Designing a minibinder against a CMD domain protein

The starting design is a 64-residue minibinder whose two helices, joined by a loop, lie against a largely helical surface of a CMD domain protein from Alphaproteobacteria. All structures and binding outcomes here are computed predictions, and none comes from an experiment.

Target sequence: MDIVDTTTLKAAGIDDYLSVNSFLQKRENIFNLTQKAQEAVLCPKEYGAYNHELRHAIAARICLLNDDQIAADHYSFNAGIYRDLMDPGNTGHDFDLGHVLNFIDKVATRPRDVTEEDIKTLQKAGVKDPDIVRLAELNSFMAYQIRLIAGLRLLKGFES

Starting design: MSAREKLKKLKEGIEDGGDTLERVLRRLPKRRDDDDDKLDFAVAFVELMKEFQDFVLDLFDELE

Predicted complex (target, then binder):
Amino acid sequence: MDIVDTTTLKAAGIDDYLSVNSFLQKRENIFNLTQKAQEAVLCPKEYGAYNHELRHAIAARICLLNDDQIAADHYSFNAGIYRDLMDPGNTGHDFDLGHVLNFIDKVATRPRDVTEEDIKTLQKAGVKDPDIVRLAELNSFMAYQIRLIAGLRLLKGFES
Amino acid sequence: MSAREKLKKLKEGIEDGGDTLERVLRRLPKRRDDDDDKLDFAVAFVELMKEFQDFVLDLFDELE
């Protein structure tokens, strides 16, 4: 895979070929591994309660919660009927996703405040345990990728 | 805030996200019906975190 085609480098605005930046060449494996993890968390064969389009909408939402419009736009392209859920102001009520989005938003913005009570709240709302794990996995990957992208943007600015 | 301080905060945010996932996994059953997709992500993410540690060290050097 050409790393300039990865979501991470596209969102970071790095579209140069590998030969242009020796640091990115030395660490190209991380971009391929990030893309593999992205596919596993957004496009799993067994999606449970959250199909691929909903996962992309949630990914875009997490991006907007972190003020990353560029990454949000990349993910919103595949959000289908769920696209409006990317707006953090959307409660998800029309899809009966209010409890899910409350959890997503809390993990995305206040991860240290997440406790067992947040898990119990989802369980009481009828979210099955495997589907709670799926949300946590998506949040964890997005927290990683958004910050990786931000770090790459710092590197870009430092080179100038 | 300096670029180095910004990078430290980004690294902390990634660690906080991972800590939250770990807390969720400790409290919930480890199995899902048809766990193939979970195993694929877990394998990919563990390998990714190993590479990320080296990447962060190199990125700190580039910003100095």
């Amino acid at each position: 895979m050409d790393i300039v085609d990865t979501t991470t480098l596209k969102a970071a605005g790095i579209d140069d070929y590998l030969s242009v930046n020796s640091f990115l060449q030395k660490r190209e494996n991380i971009f391929n591994l990030t893309q593999k993890a992205q596919e596993a968390v957004l496009c799993p064969k067994e999606y449970g309660a959250y199909n691929h389009e909903l996962r992309h909408a949630i990914a875009a939402r997490i991006c907007l919660l972190n003020d990353d419009q560029i990454a949000a736009d990349h993910y919103s392209f595949n959000a289908g009927i769920y696209r409006d859920l990317m707006d953090p102001g959307n409660t998800g009520h029309d899809f009966d996703l209010g409890h899910v989005l409350n959890f997503i938003d809390k993990v995305a913005t206040r991860p240290r405040d997440v406790t067992e009570e947040d898990i119990k709240t989802l369980q009481k709302a009828g979210v099955k345990d495997p589907d709670i794990v799926r949300l946590a996995e998506l949040n964890s990957f997005m927290a990683y990728q958004i910050r990786l992208i931000a770090g790459l943007r710092l590197l870009k600015g430092f080179e100038s | 805030m300096s670029a180095r301080e910004k990078l430290k905060k980004l690294k902390e945010g990634i660690e906080d996200g991972g800590d939250t996932l770990e807390r969720v996994l400790r409290r919930l059953p480890k199995r899902r019906d048809d766990d193939d997709d979970k195993l694929d992500f877990a394998v990919a993410f563990v390998e990714l975190m190993k590479e990320f540690q080296d990447f962060v060290l190199d990125l700190f050097d580039e910003l100095e």

The binder's first helix runs from target L154 past R112 to I119, with binder L21 resting on target A136, E137 and S140. The second returns alongside it, setting hydrophobic side chains around target Y144 and ending near target F23 and L155. All replacements below are in the binder.

1. What comes of A to R at position 3, L to F at 21, D to E at 58 and L to F at 59? The variant is predicted to bind more tightly and becomes the best design so far. Binder F59 keeps the leucine's contacts with target F23, G151 and L155 and adds L24, L148 and L152. Binder F21 keeps the same partners, while E58 lacks the old salt bridge to target R27. Fuller hydrophobic packing may explain the gain, though no replacement is isolated.

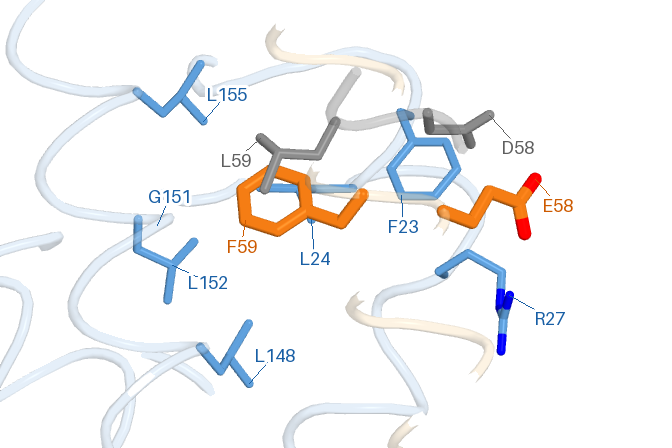
L to F at 59 and D to E at 58 near target F23, R27 and L152, with old side chains gray, new ones orange and target residues blue. Throughout, dashed lines are the polar contacts of just the one model drawn; some don't hold up in repeat predictions, and the text doesn't count them.

2. How does that design fare with V to I at position 24, K to Q at 38, F to K at 41 and F to L at 52? The variant scores above it, and all four replacements carry forward. The larger I24 adds target F103 and V114 to its contacts. Binder Q38 hydrogen-bonds to target R134 and E137, whereas lysine pairs with the glutamate but puts a positive charge beside the arginine. These gains plausibly outweigh the packing given up at positions 41 and 52.

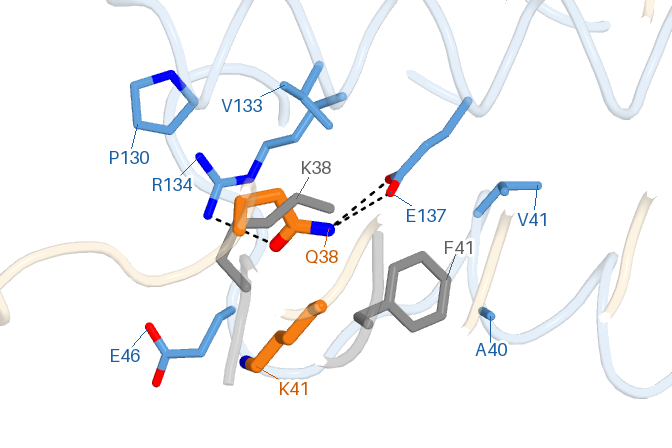
K to Q at 38 and F to K at 41, with target E46, R134 and E137.

3. What about L to K at position 7, L to R at 10, D to E at 16 and F to W at 60? Predicted binding is far weaker, so the variant is dropped. Binder K7 loses target L154, and R10 brings a positive charge against target R147. At position 60, a bulkier ring replaces the phenylalanine lying on target R147 and G151, and it may fit poorly despite a new hydrogen bond.

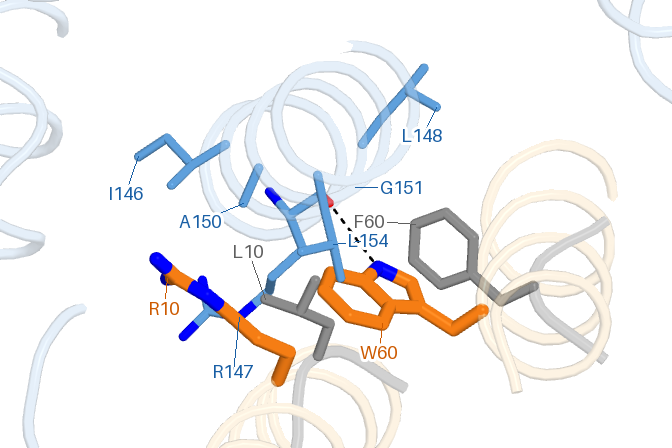
F to W at 60 and L to R at 10, with target R147, A150 and G151.

4. What follows from R to I at position 23, R to N at 32, D to Y at 36 and L to W at 52? This variant scores far below the best design so far. Binder W52 gains a hydrogen bond to target T34, but the other replacements remove hydrogen bonds to the backbone of target P111 and V114 and salt bridges to target D129 and R134. Losing these polar links together may be the cost.

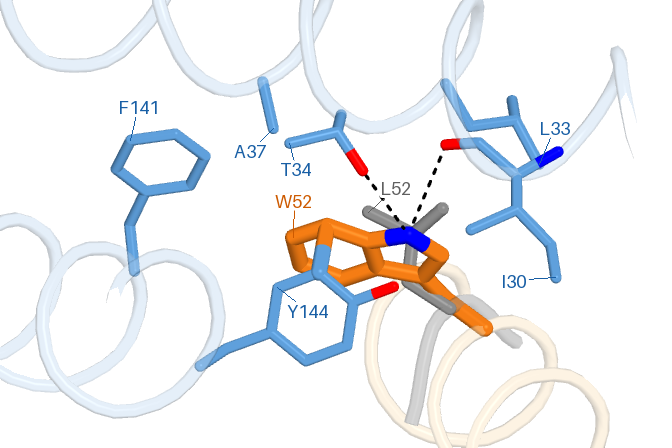
L to W at 52, with target T34, F141 and Y144.

5. How do D to W at position 16, G to E at 17, D to E at 36 and L to E at 52 work out? The result is expected to be a much weaker binder and is set aside. Binder E52 puts a carboxylate against target I30, L33 and Y144, largely nonpolar surroundings that probably suit leucine better. The salt bridges from positions 16 and 36 to target R112 and R134 also disappear.

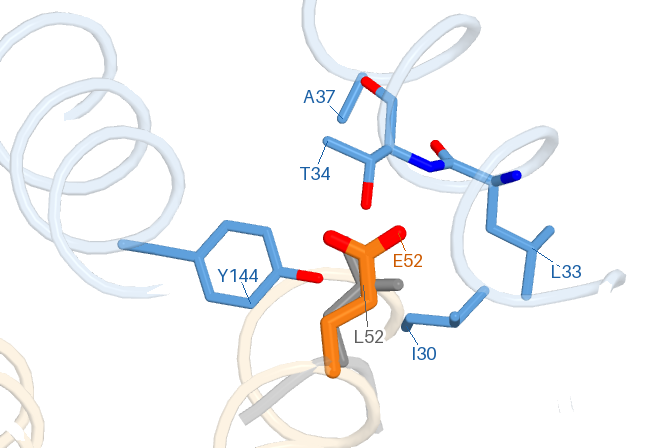
L to E at 52, with target I30, L33 and Y144.

6. What happens with L to H at position 10, D to Q at 16, R to Y at 27 and L to S at 63? Predicted binding is about the same, and the best design so far stays. Binder Q16 still touches target R112 without a salt bridge, suggesting that this charge pair is dispensable. Binder Y27 takes over the arginine's contacts with target E116 and I119 and adds T115.

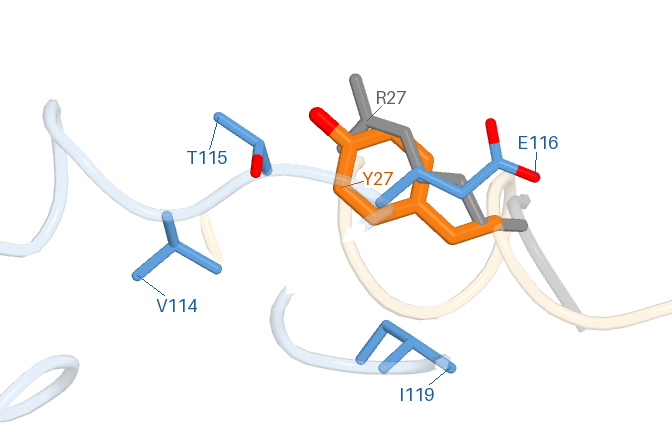
R to Y at binder position 27, with target T115, E116 and I119.

7. Where do E to K at position 15, T to A at 20, A to G at 42 and F to L at 55 lead? The variant scores about level and is not adopted. Binder A20 loses the threonine's hydrogen bond to target P111, perhaps offset by one from the G42 backbone to target E137. Position 15 stays off the interface, and L55 meets target I30 as phenylalanine does.

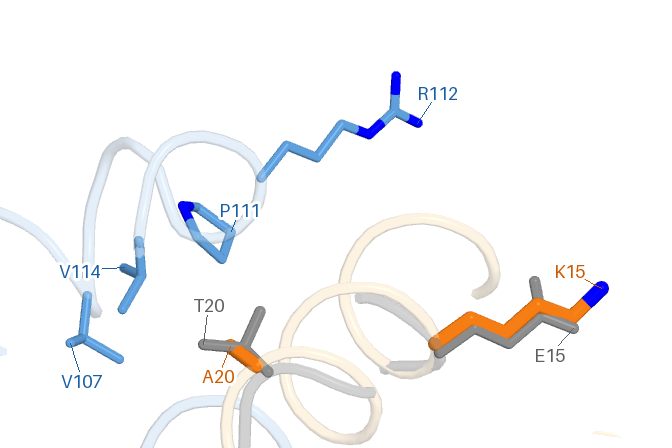
T to A at 20 and E to K at 15, with target P111 and V114.

8. What is the effect of R to W at position 3, L to E at 10, D to W at 36 and F to D at 59? The design is predicted to bind far more weakly and is discarded. Binder D59 forms a salt bridge with target R27 but loses target L152, probably a poor trade for an aromatic ring in a hydrophobic patch. Binder W36 also gives up the salt bridge to target R134.

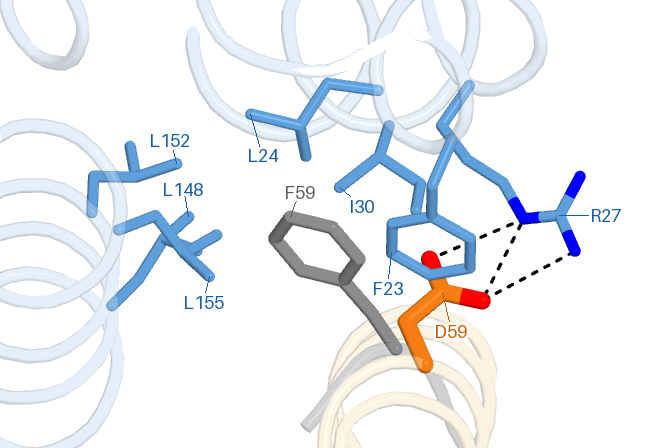
F to D at 59, with target F23, R27 and L152.

9. How about R to K at position 27, R to N at 32, F to K at 60 and L to W at 63? This combination scores far below the best design so far. Binder K27 preserves the packing against target E116 and I119, but K60 leaves target R147 and G151, and N32 loses target D129. The missing ring at position 60 is a likely contributor.

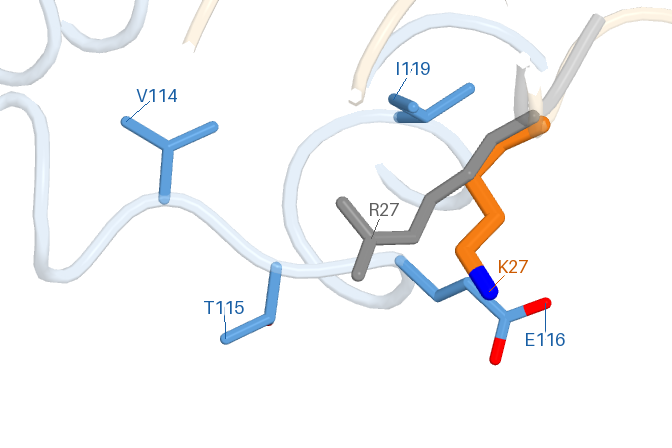
R to K at binder position 27, with target E116 and I119.

10. What do T to V at position 20, L to Y at 25, K to A at 30 and L to F at 39 produce? The variant is expected to be a weaker binder and is not kept. Valine lacks the hydroxyl that bonds to the backbone of target P111. Both replaced leucines rest on target V133 and neither aromatic successor does, which may matter even though binder L28 picks up that contact.

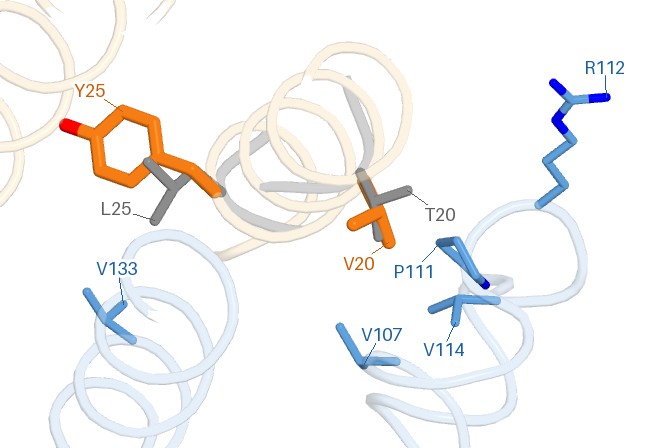
T to V at 20 and L to Y at 25, with target P111, V114 and V133.

11. How does the design respond to L to E at position 10, F to K at 45, L to F at 48 and F to Y at 60? It is predicted to bind much more weakly, so nothing carries forward. Binder E10 and K45 form salt bridges with target R147 and E137, respectively, and Y60 adds hydrogen bonds to the target backbone. However, position 45 loses target A37 and V41. The new polar contacts may not repay the lost packing and the cost of shedding water.

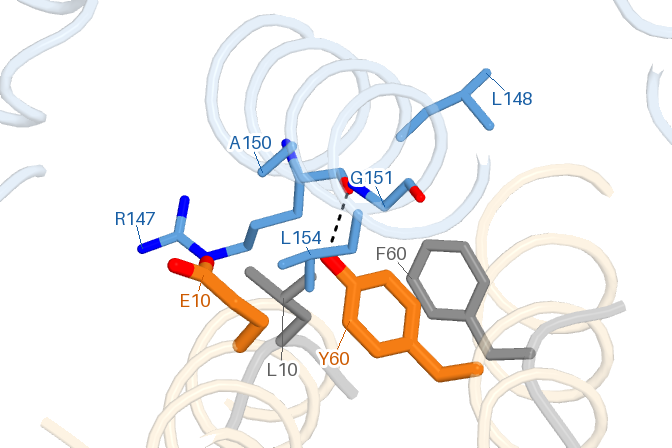
F to Y at 60 and L to E at 10, with target R147 and G151.

12. What results from Q to M at position 38, K to R at 41, E to K at 51 and F to R at 60? The variant scores far below the best design so far. Methionine gives up the glutamine's hydrogen bonds to target R134 and E137. Binder R41 pairs with target E46 but approaches the like charge of target R134, and binder R60 makes no lasting contact. Any of these could contribute.

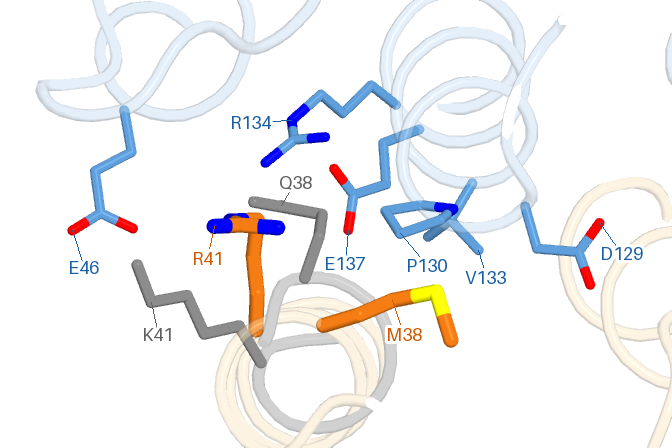
Q to M at 38 and K to R at 41, with target E46, R134 and E137.

13. And K to A at position 30, R to K at 32, L to Q at 48 and L to N at 63? Predicted binding is essentially unchanged, and the replacements are not retained. Binder K32 loses the salt bridge to target D129, Q48 only grazes target A37, and position 63 shifts from target F23 to L155. The original contacts appear to contribute little.

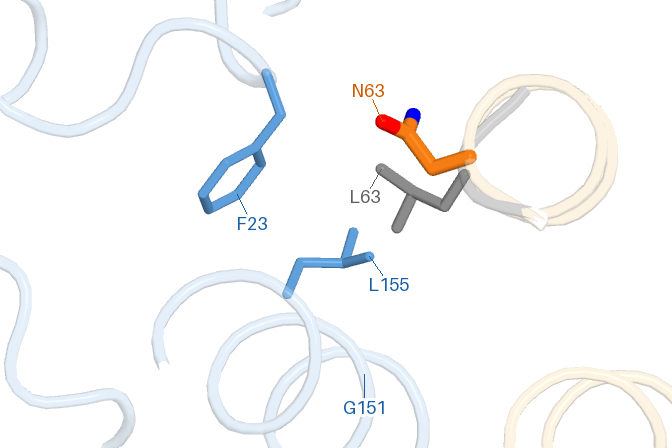
L to N at 63, with target F23 and L155.

14. What comes of R to L at position 23, R to N at 32, V to Y at 56 and F to W at 60? A far weaker binder is expected, and the variant is dropped. Position 23 again loses its hydrogen bonds to the target backbone. Binder Y56 exchanges target Y144 for R147, while W60 keeps only target G151. Two enlarged side chains a helical turn apart may crowd this surface.

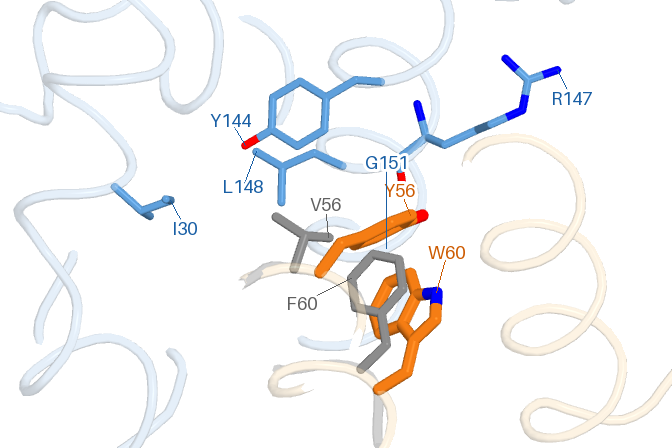
V to Y at 56 and F to W at 60, with target Y144, R147 and G151.

15. How do L to H at position 7, G to N at 13, F to L at 21 and V to I at 56 fare? Together they score far below the best design so far. Binder H7 only brushes target L154, but L21 keeps the phenylalanine's partners, and N13 and I56 both pack against target R147. The contacts do not readily explain so large a drop.

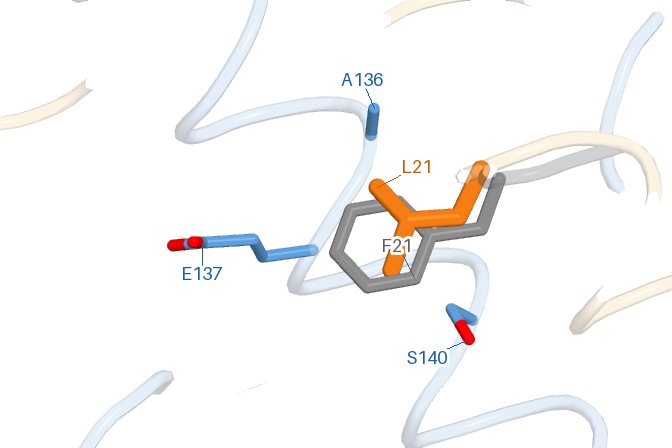
F to L at 21, with target A136, E137 and S140.

16. What happens with R to K at position 3, E to N at 51, F to L at 55 and V to T at 56? The variant is predicted to bind about as tightly, leaving the best design so far in place. Threonine, close to valine in shape, keeps target Y144 and L148 and adds a hydrogen bond to the tyrosine. Binder L55 still meets target I30, and positions 3 and 51 remain peripheral.

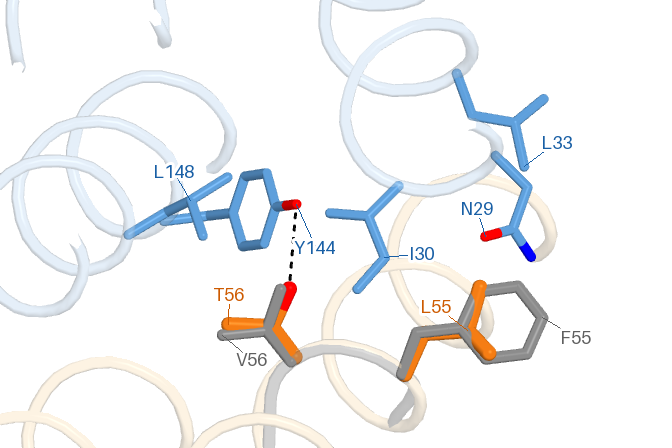
V to T at 56 and F to L at 55, with target I30, Y144 and L148.

17. Where do D to M at position 16, L to W at 25, D to L at 36 and F to S at 60 take the design? Modelled binding is far weaker, and the variant is set aside. Positions 25, 36 and 60 all disengage, and the salt bridges to target R112 and R134 vanish. Since variant 6 tolerates losing the first bridge, the other losses seem likelier causes.

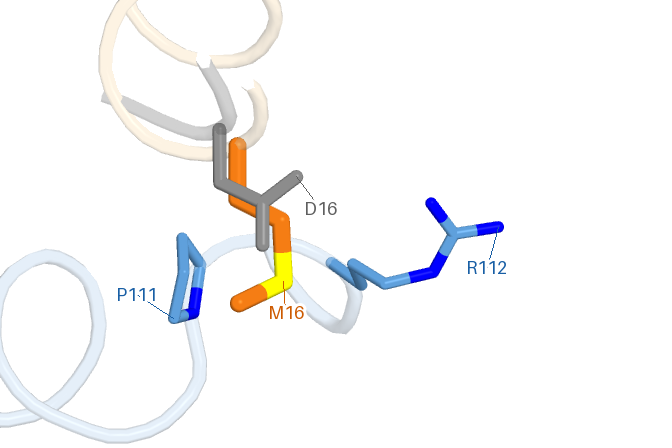
D to M at 16, with target P111 and R112.

18. What about R to K at position 32, L to F at 39, L to Q at 48 and F to L at 55? The variant scores level with the best design so far and does not replace it. Binder F39 holds target V133 and adds D129, while the others behave much as before. With F39 tolerated here and A30 in variant 13, the decline in variant 10 more plausibly traces to position 20 or 25.

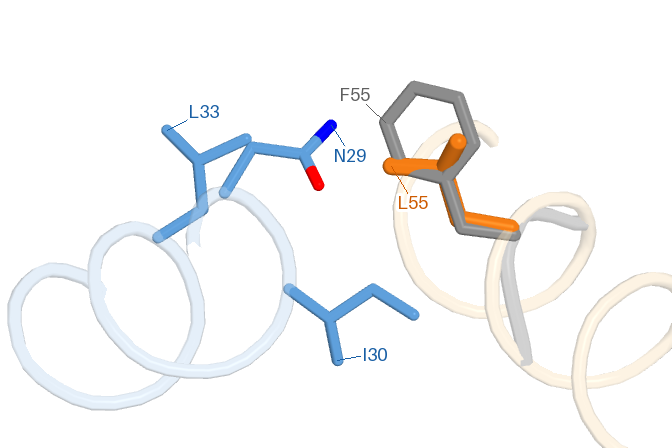
F to L at 55, with target N29, I30 and L33.

The best design overall is variant 2, which carries the replacements of the first two variants. It is predicted to bind far more tightly than the start, and its interface is modelled with confidence.

Final design: MSRREKLKKLKEGIEDGGDTFERILRRLPKRRDDDDDQLDKAVAFVELMKELQDFVLEFFDELE

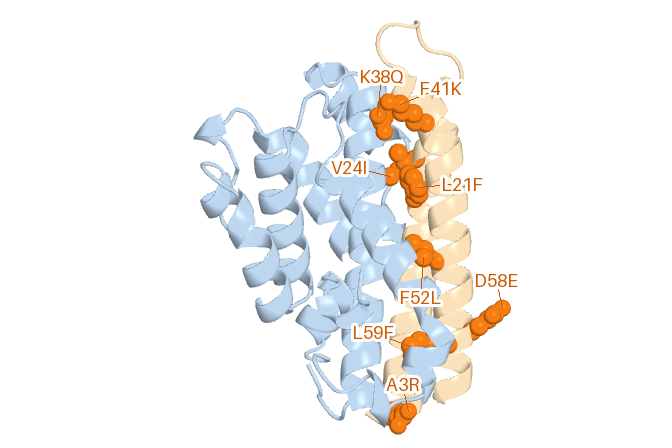
The final complex, with the target pale blue, the binder pale orange and side chains that differ from the start as orange spheres.

The predictions favor a binder with closely fitted hydrophobic side chains: F59 against target F23 and L152, F60 against target R147 and G151, L52 beside target L33 and Y144, and I24 reaching target F103 and I119. Every variant that replaces F60 scores far lower, even with another aromatic, although each includes other replacements. Keeping binder F21, L25 and F45 also looks prudent, as does a small branched valine or threonine at position 56.

Among polar residues, the predictions favor binder Q38 between target R134 and E137, D36 paired with target R134, and R23 bonded to the target backbone, again judging from grouped replacements. Binder positions 16, 27, 32, 48, 55 and 63 accept at least some change. The things to avoid are charges at positions 45, 52, 59 and 60, extra bulk at 52, 56 and 60, and new salt bridges that come at the expense of hydrophobic packing.